Shaping a nanobody against a DUF86 protein

Our target is a DUF86 domain-containing protein from Promicromonosporaceae: MTPRTGRLLRDLVDHADAASRLVSRGRTAYDADEMLRYAGEDLLIRLGEAVARIDRDDSSFVDQHPDLGLRRLKDARNLVAHGYDVVDPAIVWTILERHLPMVADRVRRLLDGPARPGGA

Our starting binder is this nanobody: EVQLVESGGGLVQPGGSLRLSCAASGFTLSRHIMSWVRQAPGKGLEWIGRIIYDFGTNYNPSLKSLVTISRDNSKNTLYLQMNSLRAEDTATYYCARDTRGSKRYGVDAGIWGQGTTVTVSS

Predicted complex (target, then binder):
Amino acid sequence: MTPRTGRLLRDLVDHADAASRLVSRGRTAYDADEMLRYAGEDLLIRLGEAVARIDRDDSSFVDQHPDLGLRRLKDARNLVAHGYDVVDPAIVWTILERHLPMVADRVRRLLDGPARPGGA
Amino acid sequence: EVQLVESGGGLVQPGGSLRLSCAASGFTLSRHIMSWVRQAPGKGLEWIGRIIYDFGTNYNPSLKSLVTISRDNSKNTLYLQMNSLRAEDTATYYCARDTRGSKRYGVDAGIWGQGTTVTVSS
């Protein structure tokens, strides 16, 4: 893993933390408030852009870590970013509420790494 | 081998309903974005909709009220439910494995089925 990939993964975790705060507002609030839906779309775009940059800069990383779920996140961003019509807010919510916490948890474990207690 | 096989086409009366099936082999449907596409006689391809992993479905706005896409993971089978069929729905219907969700209202697919023909006629 390159230092740039590590930084991009940290950025992804930061965006995932922001998304968690949005999701904590609840689905009812999300459905009722256009600004929360815009925030959800922006967060998905930022998350997917982080993956897209990793995929460009360290092309084997995403394929070598399929368990992180990064490919599916990039695919979801592509659908939002195409700009032909408004994406279904329910799809965005499902990604942020269900998929993203799993990605963030797995990325955190990778970044923190297994630290073996030394003979020290 | 990766393969998609559509079935369930045939002759149906106007106003009727029909459910098409797409049986997949050689890969797990739920791990890919899957689309339905149709081609009326003498016309180009018209994208119907897609199922995006377990995130939900996305439809062609002009067809959204007429169709429903679903998946049975235990049978590795994709479905297209069509209601209130009319003569303009006469077409060959294809399922396809979409490449990375690259198009919102179209399909970029490397793997296609052979198609199943639906004829809406009295």

The site spans a helical face of the target and a neighbouring loop. The helices offer charged Arg72 and Asp75 alongside hydrophobic Leu79 and Ile95, and the loop carries Asp85. The nanobody meets them with CDR2 and CDR3, two of its three binding loops. We number residues sequentially along each chain, without an antibody scheme.

All the structures and binding effects here are computed, and none has been checked by experiment. Every mutation is made in the binder, and each variant is compared with the best so far, which we call the working design.

1. We begin with phenylalanine 55 to asparagine in CDR2 and arginine 104 to phenylalanine in CDR3. Predicted binding strength seems far lower than for the working design. Originally, Phe55 lies against target Arg72, Ile95 and His99, while Arg104 hydrogen-bonds to the backbone of target Asp85. The variant cannot be placed reliably. Losing a ring from a partly hydrophobic patch could be costly, but we cannot separate the two mutations.

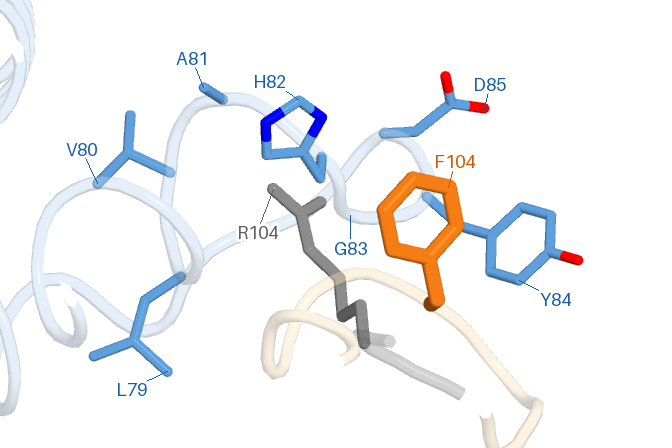
Arginine 104 to phenylalanine beside target His82, Tyr84 and Asp85, with the old side chain gray, the new one orange and the target's residues blue. Throughout, dashed lines are the polar contacts of just the one model drawn; the description keeps to bonds found in a majority of the models.

2. Under arginine 100 to glutamine, in CDR3, the predicted affinity moves upward. Arg100 sits close to target Arg71, one positive charge beside another. Neutral Gln100 only grazes target Asp75 and Asn78, so relief from repulsion is a likely explanation. Elsewhere, the binder's Trp47 and Arg50 engage target Asp85 as Arg104 stops resting on it, and binder Asn58 gains a hydrogen bond to the backbone of target Val86. We carry Gln100 forward.

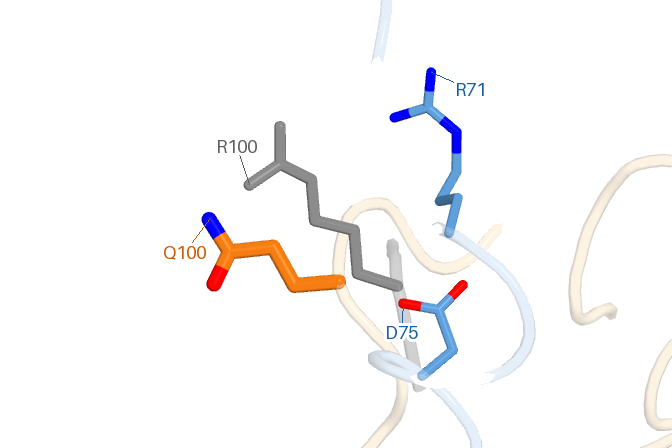
Arginine 100 to glutamine, with target Arg71 and Asp75.

3. On this prediction, tyrosine 53 to leucine with glutamine 100 to lysine would make binding much weaker. Tyr53, in CDR2, rests on target Arg72 and Asp75 and hydrogen-bonds to the aspartate. Leucine cannot make that bond, and lysine returns a positive charge to position 100. Either could hurt, though no dependable binding arrangement emerges for us to inspect.

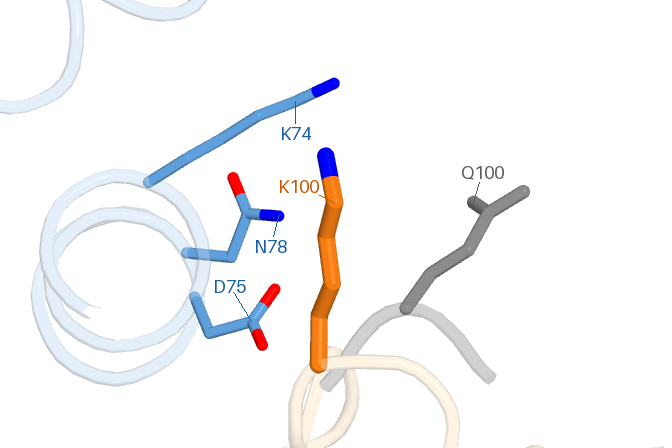
Glutamine 100 to lysine, laid onto the earlier pose near target Lys74, Asp75 and Asn78.

4. Now take tyrosine 53 to leucine, aspartate 54 to glutamate, lysine 103 to tyrosine and arginine 104 to tyrosine. Modelled binding strength seems far lower than for the working design. Besides removing Tyr53, this lengthens the side chain that forms a salt bridge with target Arg72. In CDR3, it replaces Lys103, which leans on target His82, and Arg104, which skims target Tyr84. The variant's position is uncertain, as is each mutation's share of the loss.

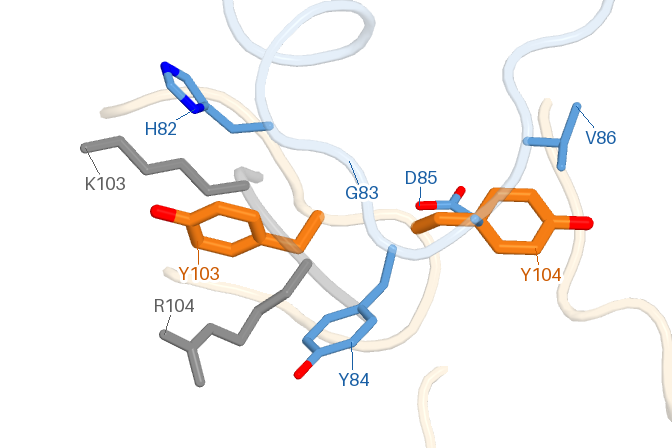
Lysine 103 and arginine 104 each to tyrosine, overlaid on the earlier pose along target His82 to Val86.

5. Under arginine 31 to aspartate, in CDR1, the computed affinity rises. Arg31 has no consistent partner, whereas Asp31 just reaches target Arg72. The contact is light, but charges act at a distance, and a negative one plausibly suits that arginine better. The gain comes even though the binder's Trp47 and Arg50 let go of target Asp85. Asp31 joins the working design.

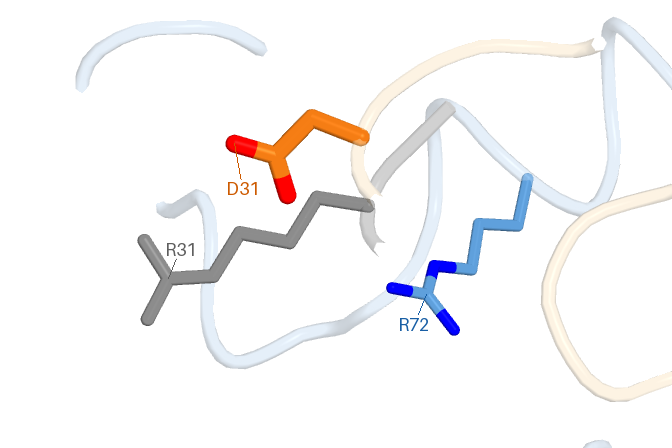
Arginine 31 to aspartate, with target Arg72.

6. Together, isoleucine 33 to tyrosine, tyrosine 53 to aspartate, phenylalanine 55 to tyrosine and glycine 101 to asparagine would make binding much weaker, on this prediction. Beforehand, Ile33 and Tyr53 both meet target Asp75, Phe55 covers the patch around target Ile95, and Gly101 brushes target His82. Afterwards we have no trustworthy placement. An aspartate at 53 might repel target Asp75, but that is one suspect among several.

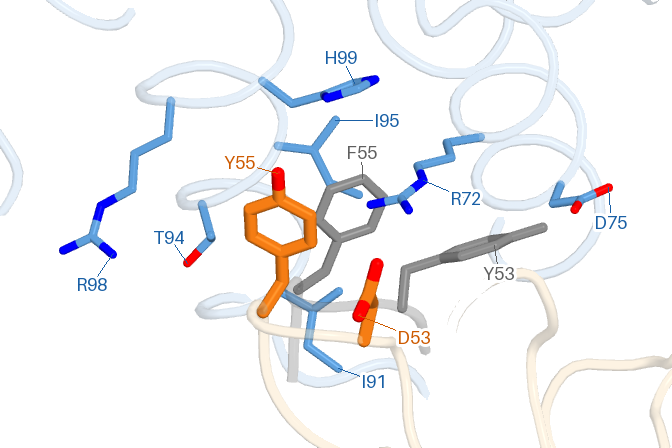
Phenylalanine 55 to tyrosine and tyrosine 53 to aspartate, set on the earlier pose by target Arg72, Asp75, Ile95 and His99.

7. For arginine 50 to methionine, in CDR2, predicted binding strength seems level with the working design. Both side chains lie against target Leu79, which suggests that arginine serves here through its hydrocarbon stretch. Binder Asn58 adds contacts with target Asp88 and Ile91, and binder Gln100 with target Arg71, to no clear benefit. We keep Arg50.

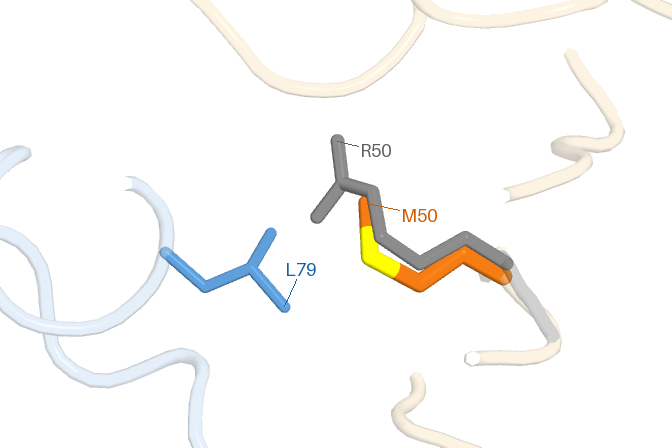
Arginine 50 to methionine, next to target Leu79.

8. Under isoleucine 33 to histidine, asparagine 58 to isoleucine, glutamine 100 to tyrosine and tyrosine 105 to leucine, the expected affinity moves sharply downward. His33 has less hold on target Asp75 than isoleucine has, and position 100 shifts from that aspartate to target Leu79, which binder Arg50 leaves. Ile58 loses the hydrogen bond to the backbone of target Val86, and Leu105 gives up tyrosine's contacts with target Asp85 and Val86. The grip appears to loosen on helix and loop together.

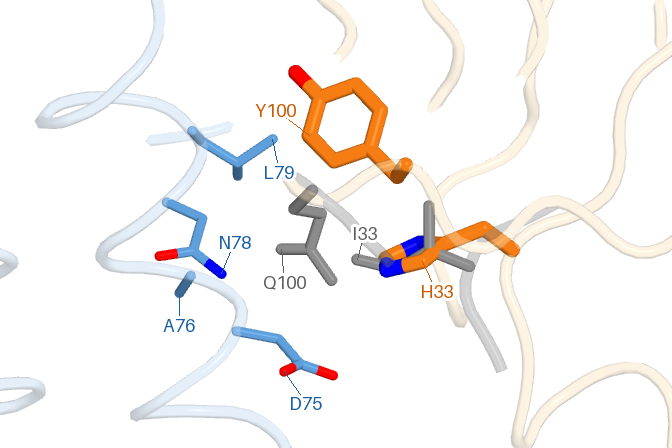
Glutamine 100 to tyrosine and isoleucine 33 to histidine, with target Asp75, Asn78 and Leu79.

9. On this prediction, glycine 56 to glutamate, threonine 57 to tyrosine, serine 102 to histidine and arginine 104 to isoleucine would make binding far weaker. Gly56 and Thr57 start out grazing target Ile91. In the variant, Glu56 hydrogen-bonds to target Thr94 and pairs with target Arg98, and His102 meets target Asp85, while Tyr57 and Ile104 find no lasting partner. The binder also sits differently, so these attractive contacts belong to another, apparently poorer, arrangement.

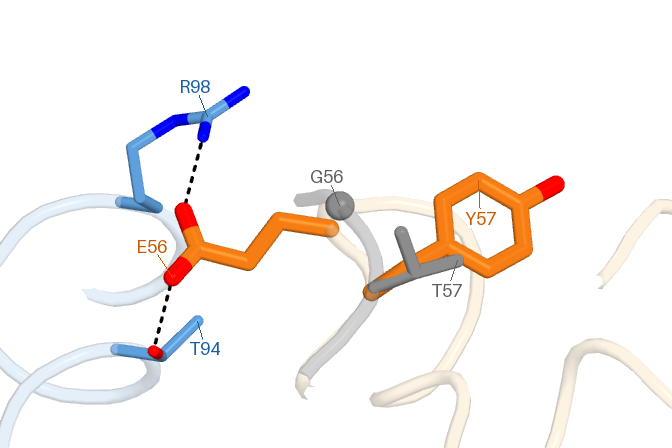
Glycine 56 to glutamate and threonine 57 to tyrosine near target Thr94 and Arg98, with the old binder laid onto the new pose.

10. Consider arginine 50 to leucine, isoleucine 52 to methionine, phenylalanine 55 to tyrosine and glutamine 100 to asparagine. Computed binding strength seems about level with the working design. Met52 keeps target Leu79 and trades target Ile91 for Asp75, Ala76 and Ile95. Tyr55 retains the ring's contacts and adds a hydrogen bond to target His99. The shorter Leu50 and Asn100, however, hardly reach their partners. Gains and losses may cancel, and we adopt none of these mutations.

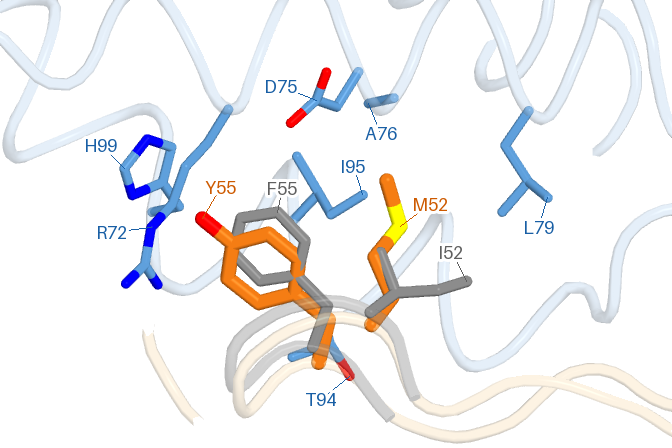
Phenylalanine 55 to tyrosine and isoleucine 52 to methionine, among target Arg72, Leu79, Ile95 and His99.

11. Under glycine 101 to histidine and glycine 110 to aspartate, both in CDR3, the modelled affinity moves upward. Their own contacts do not explain it: position 101 still only brushes target His82, and position 110 still lacks a partner. The effect may be indirect, since binder Arg50 regains its salt bridge with target Asp85, Phe55 reaches target Thr94, and the Gln100 backbone hydrogen-bonds to target His82. We keep both mutations.

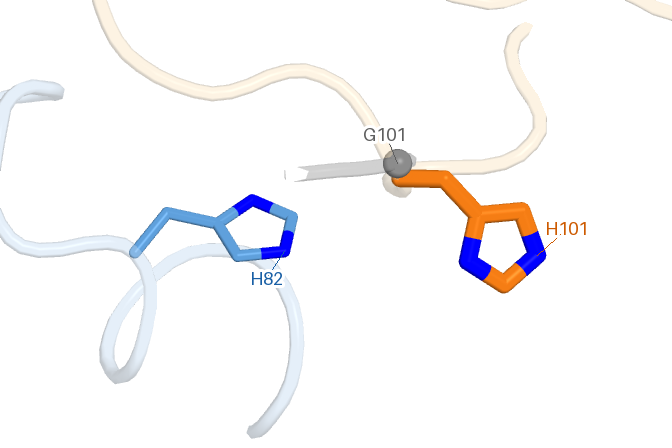
Glycine 101 to histidine, beside target His82.

12. Glycine 56 to tyrosine, by itself, is predicted to make binding much weaker. Gly56 lies just within reach of target Ile91, and with tyrosine there the binder finds no convincing position. Perhaps there is no room for a ring, or perhaps CDR2 needs a backbone shape that glycine adopts most easily.

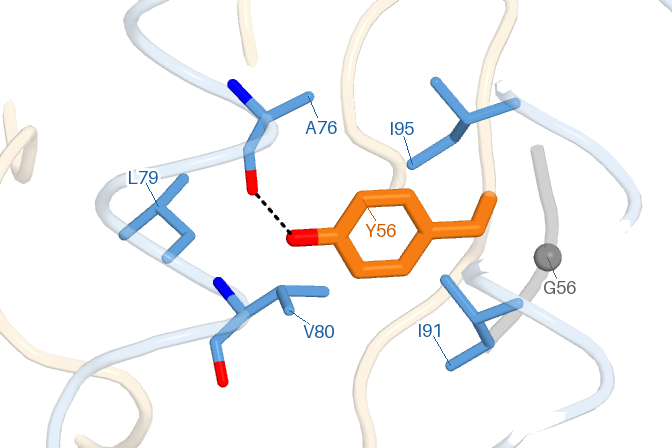
Glycine 56 to tyrosine, with target Leu79, Ile91 and Ile95.

13. For glycine 56 to leucine, predicted binding strength seems far lower than for the working design. You might think leucine a natural neighbour for target Ile91, yet the complex again becomes uncertain. Taken with the tyrosine and glutamate variants, this suggests that space or backbone shape matters more here than side-chain chemistry.

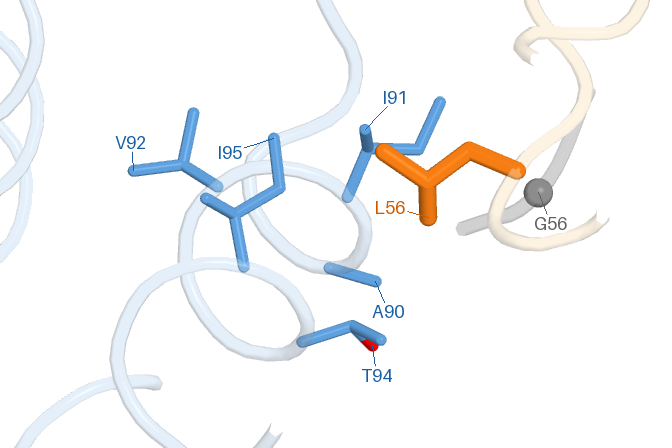
Glycine 56 to leucine, superimposed on the earlier pose near target Ile91, Thr94 and Ile95.

14. Under tyrosine 53 to leucine alone, the expected affinity falls steeply. We remove the ring that lies on target Arg72 and Asp75, along with the hydrogen bond to the aspartate, and no reliable placement remains. This mutation could therefore be enough to account for designs 3 and 4, although their backgrounds differ. We cannot tell whether the ring or its hydroxyl matters more.

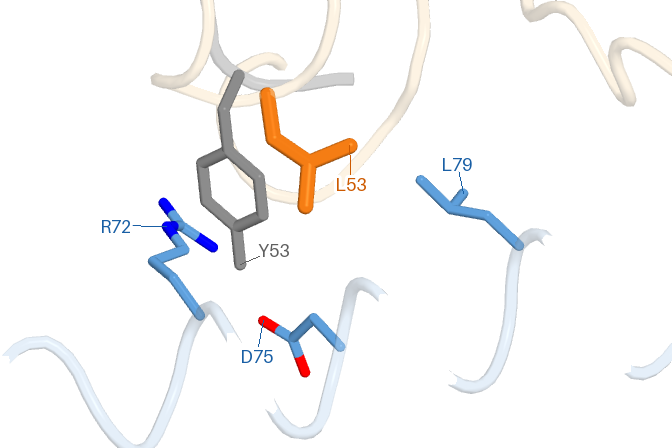
Tyrosine 53 to leucine, with target Arg72, Asp75 and Leu79.

15. On this prediction, isoleucine 52 to valine, serine 102 to glycine, tyrosine 105 to phenylalanine and glycine 106 to glutamate would make binding stronger. Val52 preserves the contacts with target Leu79 and Ile91. Position 102 loses a backbone hydrogen bond to target His82, position 105 exchanges one to target Asp85 for packing against target Val86, and Glu106 has no regular partner. Meanwhile binder Arg104 leaves target Tyr84 and takes over Arg50's salt bridge to target Asp85, and binder Asn58 settles against target Ile91. CDR3 may fit the target loop better, but no single mutation can take the credit. We carry all four forward.

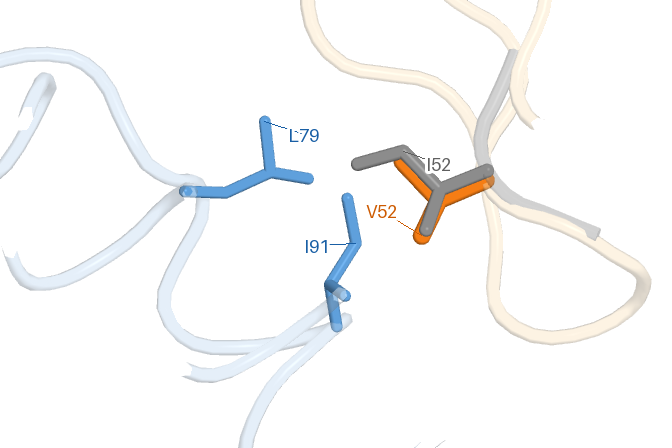
Isoleucine 52 to valine, with target Leu79 and Ile91.

The best design overall is design 15, which carries Asp31, Val52, Gln100, His101, Gly102, Phe105, Glu106 and Asp110. Its interface is modelled with confidence, and it is predicted to bind far better than our starting point. Here is its sequence: EVQLVESGGGLVQPGGSLRLSCAASGFTLSDHIMSWVRQAPGKGLEWIGRIVYDFGTNYNPSLKSLVTISRDNSKNTLYLQMNSLRAEDTATYYCARDTQHGKRFEVDADIWGQGTTVTVSS

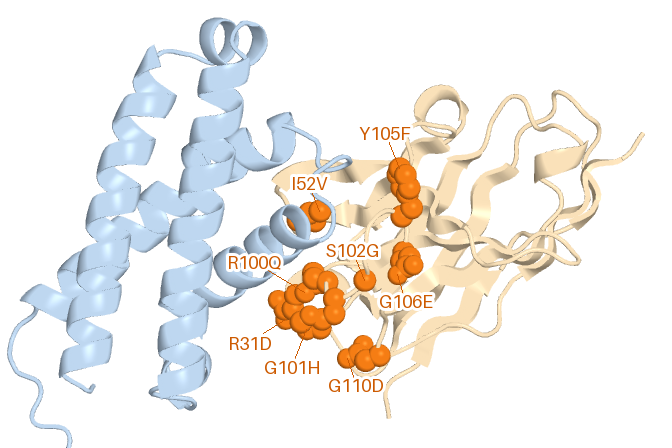
The whole final complex, with the target pale blue, the binder pale orange and side chains that differ from the start as orange spheres.

So what does this target want? The predictions favor an interface built around the binder's CDR2: tyrosine at 53 for target Arg72 and Asp75, aspartate at 54 for that arginine, and an aromatic ring at 55 over target Ile95 and His99. Hydrocarbon surfaces at binder positions 33, 50 and 52 cover target Leu79. Along the target loop, the favored design uses Asn58 to bond to the backbone of target Val86, Trp47 and Phe105 to pack against that valine, and Arg104 to pair with target Asp85.

Near target Arg71 and Arg72, the predictions prefer a neutral amide at binder position 100 and a negative charge at 31. They argue against arginine at either place, against trading Tyr53 for leucine, and against any bulky replacement for Gly56.